# Mutational analysis of an antibody Fv against a *Prevotella* pyrophosphokinase

The surface covered by the binder was mostly helical, with one short loop at its edge. It was strongly charged: acidic side chains lay along it, interspersed with basic ones, a histidine and a few small nonpolar patches. It belonged to 2-amino-4-hydroxy-6-hydroxymethyldihydropteridine pyrophosphokinase from *Prevotella*, an enzyme of folate biosynthesis. The binder was an antibody Fv, made up of a VH and a VL domain. All structures and binding effects described here were calculated; none was measured.

Target sequence: MATLKQNASEQPKTNHPKTQQRMNKVIVAIGSNYDSRPRIEAAKKSLQRLIHNAGFTPEKETAPIGVSLPCANYTNLLAYGYTDISIDSLREHLKDIEKACGDKREERRKGKVAMDLDILLYGSSHHHDADWQRDYIKEMIHSIHHFLQDVNNIKQQ

Starting design: VH: EVQLVESGGGLVQPGGSLRLSCAASGFTFSSHKMNWVRQAPGKGLEWVANINQILGIPYYVDSVRGRFTISRDNAKNSLYLQMNSLRAEDTAVYYCARTGISDGGEIIRAFDYWGQGTLVTVSS VL: DIQMTQSPSTLSASVGDRVTITCRASQSVDDDLAWYQQKPRKAPKLLIYKASSLHSGVPSRFSGSGSGTEFTLTISSLQPDDFATYYCQQYDDAVWTFGGGTKVEIK

Co-folded model of the target and the binder:
Amino acid sequence: MATLKQNASEQPKTNHPKTQQRMNKVIVAIGSNYDSRPRIEAAKKSLQRLIHNAGFTPEKETAPIGVSLPCANYTNLLAYGYTDISIDSLREHLKDIEKACGDKREERRKGKVAMDLDILLYGSSHHHDADWQRDYIKEMIHSIHHFLQDVNNIKQQ
Amino acid sequence: EVQLVESGGGLVQPGGSLRLSCAASGFTFSSHKMNWVRQAPGKGLEWVANINQILGIPYYVDSVRGRFTISRDNAKNSLYLQMNSLRAEDTAVYYCARTGISDGGEIIRAFDYWGQGTLVTVSS
Amino acid sequence: DIQMTQSPSTLSASVGDRVTITCRASQSVDDDLAWYQQKPRKAPKLLIYKASSLHSGVPSRFSGSGSGTEFTLTISSLQPDDFATYYCQQYDDAVWTFGGGTKVEIK
């Protein structure tokens, strides 16, 4: 079941730009293993303001893998949509969202990840290649394969 | 020619309030994270606050959190600092500073342009 | 908090001298380090960012080096316009702090 949540979004109703230099497809992985419900809600609101026509996959819980410290399960999802800012600018905004959600370096050392936002796709470039190999990522990517099929349409606009 | 012009400084008693403004010109204001940096008389520089250009997310040094509010109006190319519950240790020149972008469009994150500053004096 | 320690606090030099100013971070800041020049009653000006990248319009006699916890600013041949106070600044995501400054004075 793929839900088209894009239409229910409170996104601005402007059409995305028709020129290819203005819009890039993006996929952002969202993860949290500490008090995740309110933090994911806050991150989704910020991402809806940052990413044009933002959509979100259903959440998935995963066990922590290969960690030496005790930590809770992760709640994961993907945000997908379009952006007209550079990848470096996007990374800076994502860092700001992480901090606003309470993410702290010292808590990460204790295995508490309040908010983790990673770019998986920007335009045609894949990022965090190891993450693309994880089963839960593959499942979430499969659920939005229709979004990936439209890459050429955005570039030609 | 990038220009940043601060205003709104002055003399105020402890516990008082001031609102600083920074008028920006010569660049696309809405593309830059903006900052306030202060310098007490005869002392070094201290970063005070910044504000995200799209999301409006602010961040503060601990000593001003809860007392100062940074804001921006991208339509007016303006940055603001509302300072409440002022203390003697807030006495400083306050600079408006822009987070930089390199010639290649990379975010520098250092402060590439500064205003001339506006003096805030908190004294009985 | 990442503390930035500059040395020396004051440096006397003559025109033409090679000047080296050091900055030490209490923990690694990778190459997220900037250098600023400030003259009396004026705002700071950016000289160097990313530890070694020269900001546009800065004379080539200025250079920066280092990474991690140890950084230097070098002026290869001091000019009259270079008598000023110099600050380093780390800009790691979590905490932004300046060094205490180095005043370069006429000998």
């Amino acid at each position: 079941m793929a839900t088209l949540k894009q239409n229910a979004s409170e996104q601005p109703k402007t059409n995305h730009p028709k020129t290819q230099q203005r819009m890039n497809k993006v996929i952002v992985a969202i993860g949290s293993n500490y008090d995740s419900r309110p933090r994911i809600e806050a991150a989704k609101k910020s991402l809806q303001r940052l990413i044009h026509n933002a959509g979100f996959t259903p959440e998935k819980e995963t066990a922590p893998i290969g960690v030496s410290l005790p930590c809770a399960n992760y709640t994961n999802l993907l945000a997908y949509g379009y952006t007209d800012i550079s990848i470096d600018s996007l990374r800076e905004h994502l860092k700001d969202i992480e901090k606003a959600c309470g993410d702290k370096r010292e808590e990460r050392r204790k295995g508490k990840v309040a908010m983790d936002l990673d770019i998986l796709l920007y335009g045609s470039s894949h990022h965090h290649d190891a993450d693309w190999q994880r089963d839960y990522i593959k499942e979430m990517i499969h659920s939005i394969h229709h979004f990936l099929q439209d890459v050429n349409n955005i570039k030609q606009q | 020619e990038v220009q940043l012009v601060e205003s709104g400084g002055g003399l105020v008693q402890p516990g008082g309030s001031l609102r600083l403004s920074c008028a920006a010109s010569g660049f696309t204001f809405s593309s830059h994270k903006m900052n306030w940096v202060r310098q007490a008389p005869g002392k070094g520089l201290e970063w005070v606050a910044n504000i995200n250009q799209i999301l409006g997310i602010p961040y503060y040094v601990d000593s001003v959190r809860g007392r100062f509010t940074i804001s921006r109006d991208n339509a007016k190319n303006s940055l603001y600092l509302q300072m409440n519950s002022l203390r003697a240790e807030d006495t400083a020149v306050y600079y408006c500073a822009r987070t930089g972008i390199s010639d290649g469009g990379e975010i520098i994150r250092a402060f590439d342009y500064w205003g001339q500053g506006t003096l805030v004096t908190v004294s009985s | 908090d990442i503390q930035m320690t500059q040395s020396p606090s004051t440096l006397s030099a003559s025109v033409g001298d090679r000047v080296t100013i050091t900055c030490r971070a209490s923990q690694s800041v990778d190459d997220d380090l900037a250098w600023y020049q400030q003259k009396p009653r004026k705002a700071p000006k950016l000289l160097i960012y990313k530890a070694s990248s020269l900001h546009s319009g800065v004379p080539s006699r200025f250079s920066g080096s280092g990474s991690g916890t140890e950084f230097t600013l070098t002026i290869s041949s001091l000019q009259p316009d270079d008598f000023a106070t110099y600050y380093c600044q780390q800009y790691d995501d979590a905490v932004w702090t300046f060094g205490g400054g180095t005043k370069v004075e006429i000998k």

Residues were numbered sequentially along each chain. In the starting model, CDR-H2 of VH supplied most of the contacts. Ile54, Leu55 and Ile57 covered nonpolar parts of the target, while Asn52 and Gln53 met the target's His93. Lys33 in CDR-H1 paired with the target's Asp96, and Arg109 in CDR-H3 with its Glu92. VL contributed a salt bridge from Asp92 to the target's Arg105. Each variant below was built on the best design so far and compared with it.

## 1. VH Leu55Ser

The first variant carried the mutation Leu55Ser in CDR-H2. Its predicted affinity was much lower, and the starting design was retained. Leu55 had rested against the target's Ser46 and Ile97, and its backbone had hydrogen-bonded to Arg49. The variant gave no reliable pose, so the contacts of Ser55 could not be described. Serine is smaller and more polar than leucine, and the loss of nonpolar surface probably contributed.

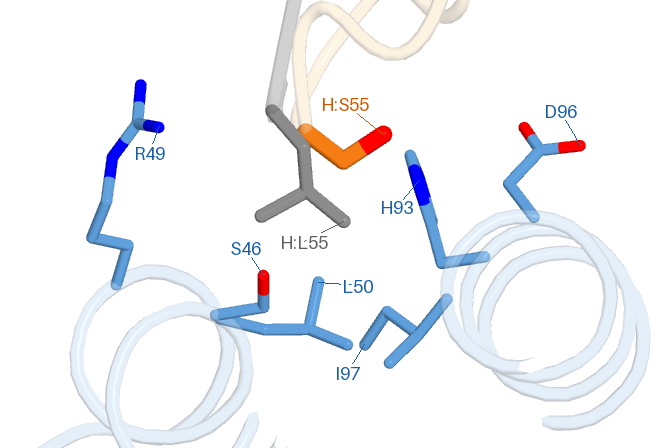
Close-up of VH Leu55Ser, with the old side chain in gray, the new one in orange and target residues, including Ser46, Arg49 and Ile97, in blue. Only one of the repeated predictions is pictured each time, with dashes for its possible hydrogen bonds; the text follows the consensus of the predictions, so the two can differ.

## 2. VH Leu55Tyr

At the same position, Leu55Tyr was tried next. The predicted effect was again strongly negative, and Leu55 stayed in place. It was the same contacts with the target's Ser46, Ile97 and Arg49 that were put at risk, and once more the model did not settle on a dependable arrangement. Tyrosine is aromatic and considerably larger than leucine, so its bulk may have been poorly accommodated.

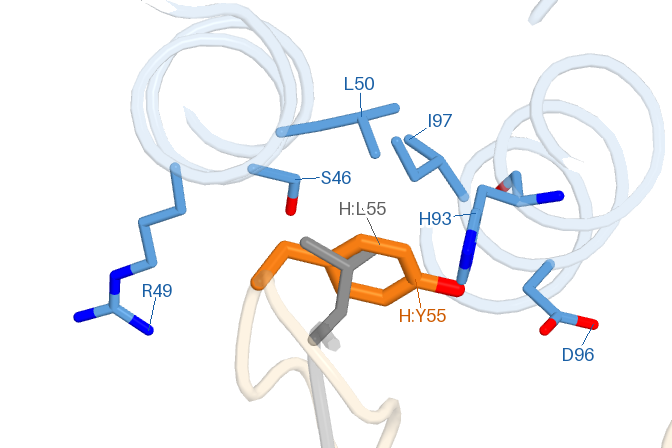
Close-up of VH Leu55Tyr near target residues Ser46, Arg49 and Ile97.

## 3. VH Asn52Val

The mutation Asn52Val, also in CDR-H2, lowered predicted affinity, though less severely than the changes at position 55. Asn52 was therefore kept. Its side chain had formed hydrogen bonds to the target's His93 and Asp96; Val52 only made nonpolar contact with Asp96. Lys33 of VH gained a contact with the target's Glu92, which evidently did not compensate. The likely reason is that valine's side chain cannot form hydrogen bonds.

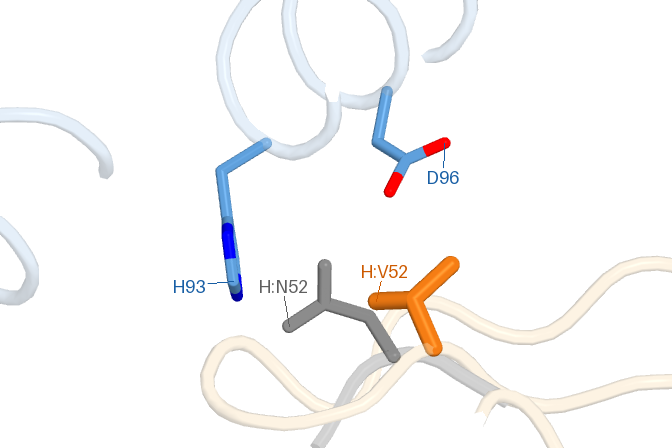
Close-up of VH Asn52Val near target residues His93 and Asp96.

## 4. VH Gln53Leu

Gln53Leu replaced a polar CDR-H2 side chain with a nonpolar one of similar size. Predicted affinity was much lower, and the mutation was not carried forward. Gln53 had lain against the target's His93. No trustworthy pose was obtained for Leu53, so its own contacts remained unknown. The loss of polarity beside a histidine offers a plausible, but unproven, explanation.

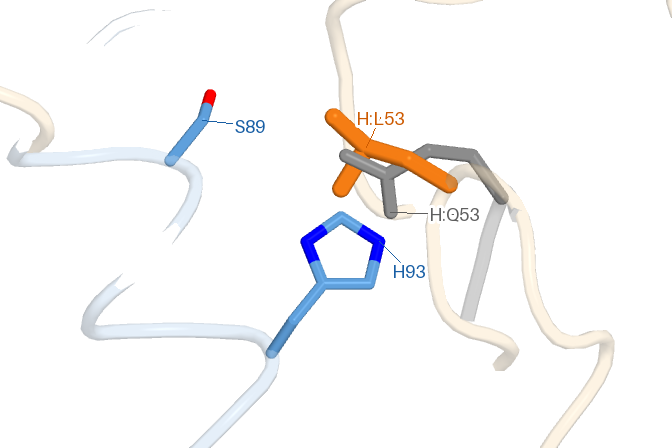
Close-up of VH Gln53Leu near target residues Ser89 and His93.

## 5. VH Ile54Pro

The next variant placed proline at position 54 of CDR-H2. The predicted effect was strongly negative, leaving the starting design as the best design so far. Ile54 had covered the target's Leu50, Ile85 and His93, a largely nonpolar group. The pose of the variant was too uncertain to show what Pro54 touched. Proline has a smaller side chain than isoleucine, which may have left this group less well covered.

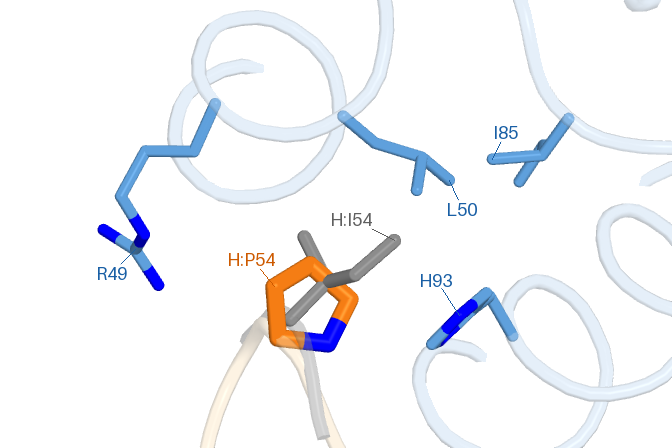
Close-up of VH Ile54Pro near target residues Leu50, Ile85 and His93.

## 6. VH Asn52Phe

Asn52Phe returned to the position already tested with valine. Predicted affinity fell sharply, and asparagine was again retained. The original hydrogen bonds to the target's His93 and Asp96 were those at stake, but the model gave no reliable placement for Phe52. Like valine, phenylalanine has no side-chain group able to replace them; its greater size may have added to the penalty.

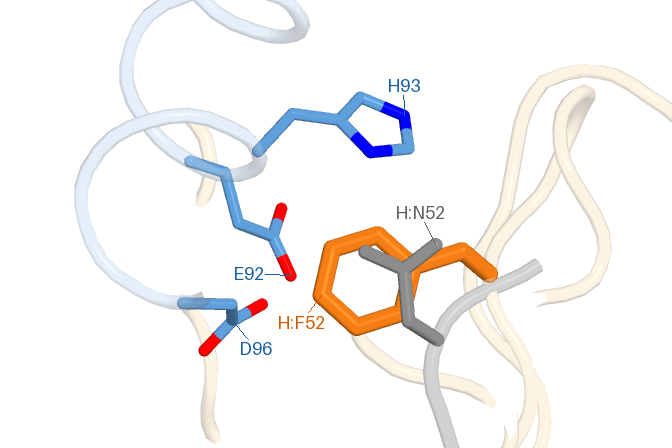
Close-up of VH Asn52Phe near target residues Glu92, His93 and Asp96.

## 7. VH Gln53Ser

Position 53 was revisited with the mutation Gln53Ser. Here the predicted effect was positive, and the variant became the best design so far. Where Gln53 had merely lain against the target's His93, Ser53 hydrogen-bonded to it. Leu55 of VH also gained contact with the target's Leu50. A short polar side chain thus appeared to suit this place beside the histidine.

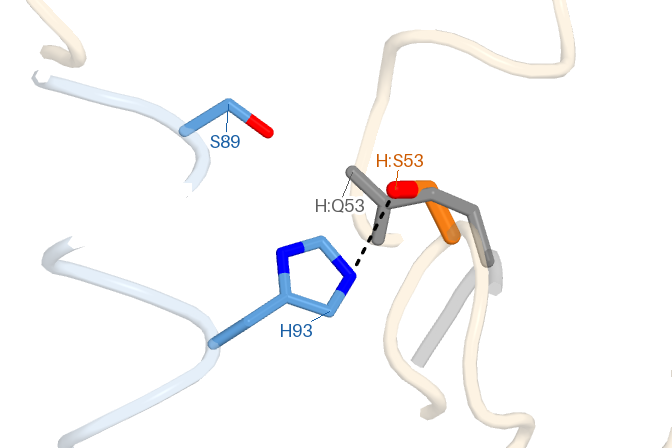
Close-up of VH Gln53Ser near target residues Ser89 and His93.

## 8. VH Ile54Arg and Leu55Ile

Two neighbouring CDR-H2 mutations, Ile54Arg and Leu55Ile, were introduced together. Predicted affinity was higher, and both were carried forward. Arg54 gave up the contact with the target's Ile85 but formed a salt bridge with Asp84, while keeping its contacts with Leu50 and His93 and its backbone hydrogen bond to His93. Ile55 preserved the backbone hydrogen bond to Arg49 and still covered Leu50 and Ile97; it regained Ser46 and lost His93. Arg109 of VH lost some packing against Glu92. The new pairing of opposite charges may have helped, but the separate contributions of the two mutations could not be distinguished.

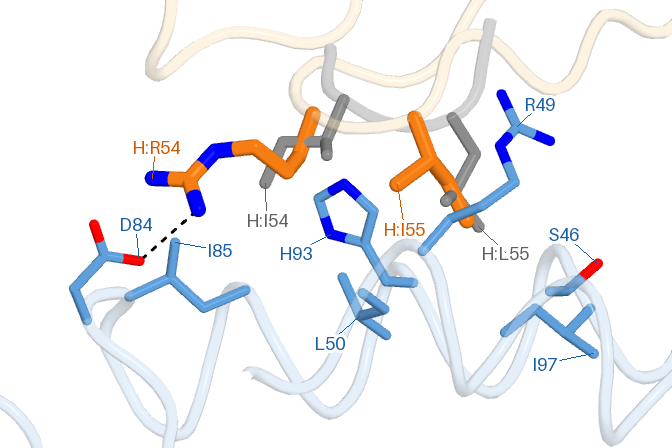
Close-up of VH Ile54Arg and Leu55Ile near target residues Leu50, Asp84, His93 and Ile97.

## 9. VH Ser53Leu

Ser53Leu tested leucine again, now in the improved background. Predicted affinity was lower, and Ser53 was kept. The hydrogen bond from Ser53 to the target's His93 disappeared, and Leu53 made no lasting contact of its own. The whole pose moved: Arg54 lost its backbone hydrogen bond to His93 and Ile55 its contact with Ser46, although Asn52 gained a hydrogen bond to His93. Leucine's nonpolar side chain could not replace the serine interaction, which probably accounts for part of the loss.

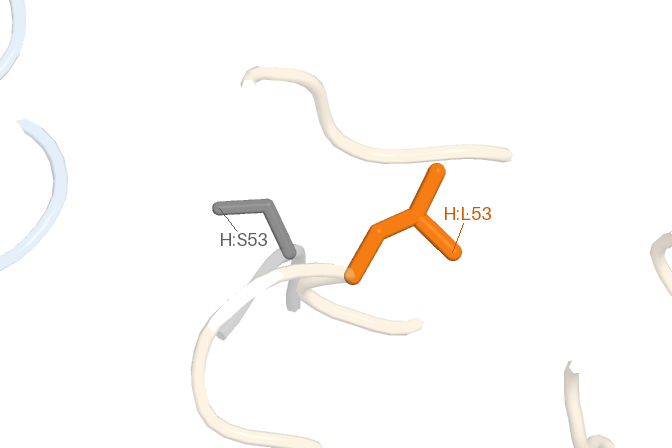
Close-up of VH Ser53Leu, with the old binder laid onto the new pose and no target residue close enough to be drawn.

## 10. VH Lys33Asn

The mutation Lys33Asn moved the analysis to CDR-H1. Its predicted effect was strongly negative, and lysine remained. Lys33 had formed a salt bridge with the target's Asp96. Asparagine is uncharged and cannot do so, which is the most likely reason for the decline, although no dependable pose was available to show its new surroundings.

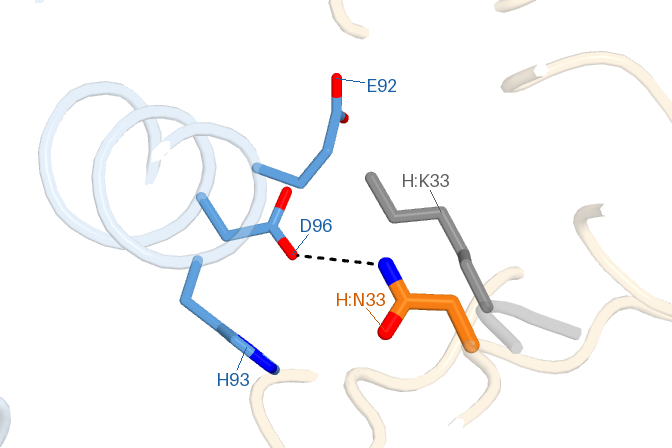
Close-up of VH Lys33Asn near target residues Glu92, His93 and Asp96.

## 11. VH Ile57Phe

In CDR-H2, Ile57Phe exchanged a branched nonpolar side chain for a larger aromatic one. Predicted affinity was much lower, and Ile57 was retained. Ile57 had touched the target's Asp96 and Ile97; Phe57 touched both, together with Ser46 and Ala100. Ile55 meanwhile exchanged Ser46 for His93. The contacts therefore do not explain the result: the variant touched more of the target, yet was predicted to bind less well.

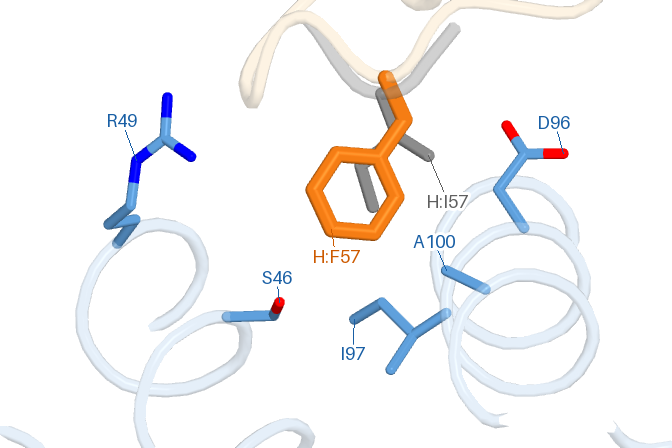
Close-up of VH Ile57Phe near target residues Ser46, Asp96, Ile97 and Ala100.

## 12. VH Asn52Glu and Arg54Gly

This variant combined Asn52Glu with Arg54Gly, both in CDR-H2. The predicted effect was strongly negative, and neither mutation was adopted. Asn52 had hydrogen-bonded to the target's Asp96, and Arg54 had paired with Asp84. The change brought a negative charge towards an acidic residue and removed a positive charge from beside another, so electrostatics may have been involved. No reliable pose emerged, and the two effects could not be separated.

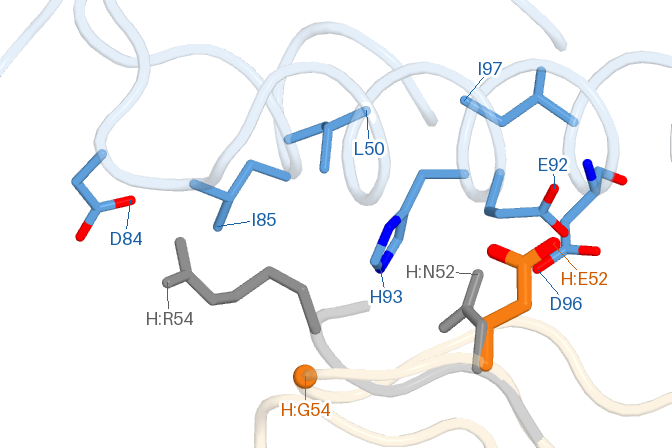
Close-up of VH Asn52Glu and Arg54Gly near target residues Asp84, Glu92, His93 and Asp96.

## 13. VH Lys33Arg

Lys33Arg kept the positive charge in CDR-H1 but altered the group carrying it. Predicted affinity was higher, and the variant became the best design so far. Lys33 had bridged only to the target's Asp96, whereas Arg33 bridged to both Glu92 and Asp96. Tyr59 of VH also gained a hydrogen bond to Asp96, and Arg109 no longer lay close to the like-charged Lys95. The additional charge pairing was probably favourable.

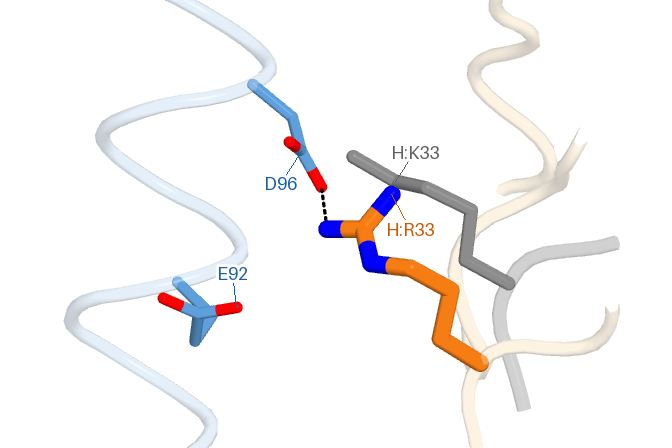
Close-up of VH Lys33Arg near target residues Glu92 and Asp96.

## 14. VH Pro58Ala

The mutation Pro58Ala lay near the end of CDR-H2. Predicted affinity was essentially unchanged, and Pro58 was kept. Neither proline nor alanine made a lasting contact with the target, which is consistent with a neutral result. Asn52 lost its packing against Asp96, without any clear cost.

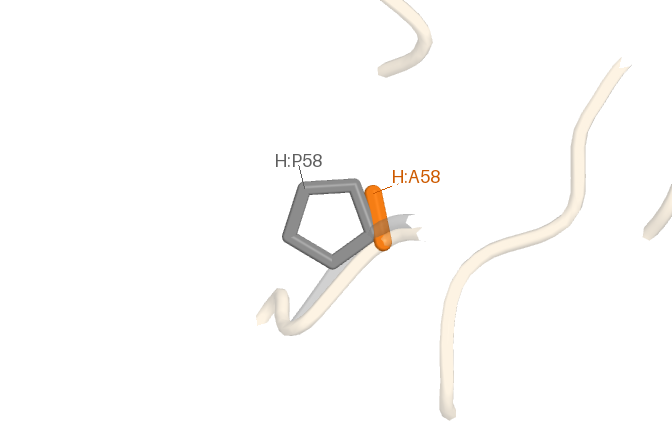
Close-up of VH Pro58Ala, with no target residue close enough to be drawn.

## The final design

The overall best was the variant that introduced Arg33, which also carried Ser53, Arg54 and Ile55 in VH. Its predicted affinity was far higher than that of the starting design, and its modelled interface was confident.

Final design: VH: EVQLVESGGGLVQPGGSLRLSCAASGFTFSSHRMNWVRQAPGKGLEWVANINSRIGIPYYVDSVRGRFTISRDNAKNSLYLQMNSLRAEDTAVYYCARTGISDGGEIIRAFDYWGQGTLVTVSS VL: DIQMTQSPSTLSASVGDRVTITCRASQSVDDDLAWYQQKPRKAPKLLIYKASSLHSGVPSRFSGSGSGTEFTLTISSLQPDDFATYYCQQYDDAVWTFGGGTKVEIK

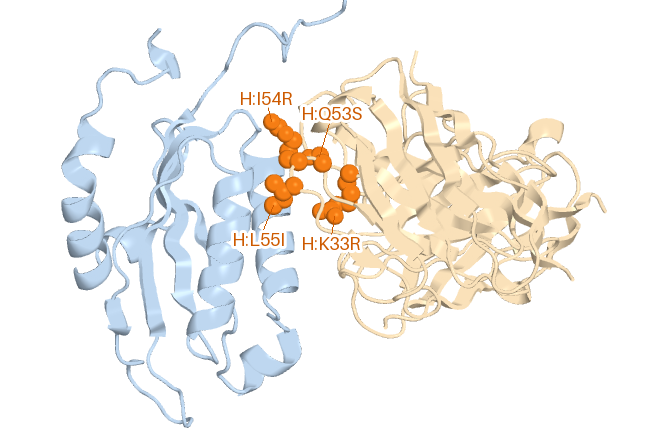
The whole final complex, with the target in pale blue, the binder in pale orange and the side chains that differ from the start as orange spheres.

## What this target wants from a binder

The predictions favored a VH-centred interface that answers the target's acidic residues with positive charge. At position 33, arginine was preferred to lysine, and uncharged asparagine was strongly disfavored. Arginine at position 54 appeared useful opposite Asp84, although it was tested only alongside Leu55Ile; proline there was poor.

Beside His93 and Asp96, small polar side chains did best. Asparagine at 52 outperformed valine and phenylalanine, while glutamate failed only in combination with Arg54Gly and so remains unresolved. At 53, serine was favored over glutamine, and leucine was unfavorable in both backgrounds.

Position 55 called for a medium-sized nonpolar side chain: leucine or isoleucine was compatible with good predictions, serine and tyrosine were not. Isoleucine was also preferred at 57, where the larger phenylalanine was harmful despite its additional contacts. Position 58 seemed tolerant of alanine. Arg109, which paired with Glu92 in the final model, was never varied, so its importance is inferred from contacts alone.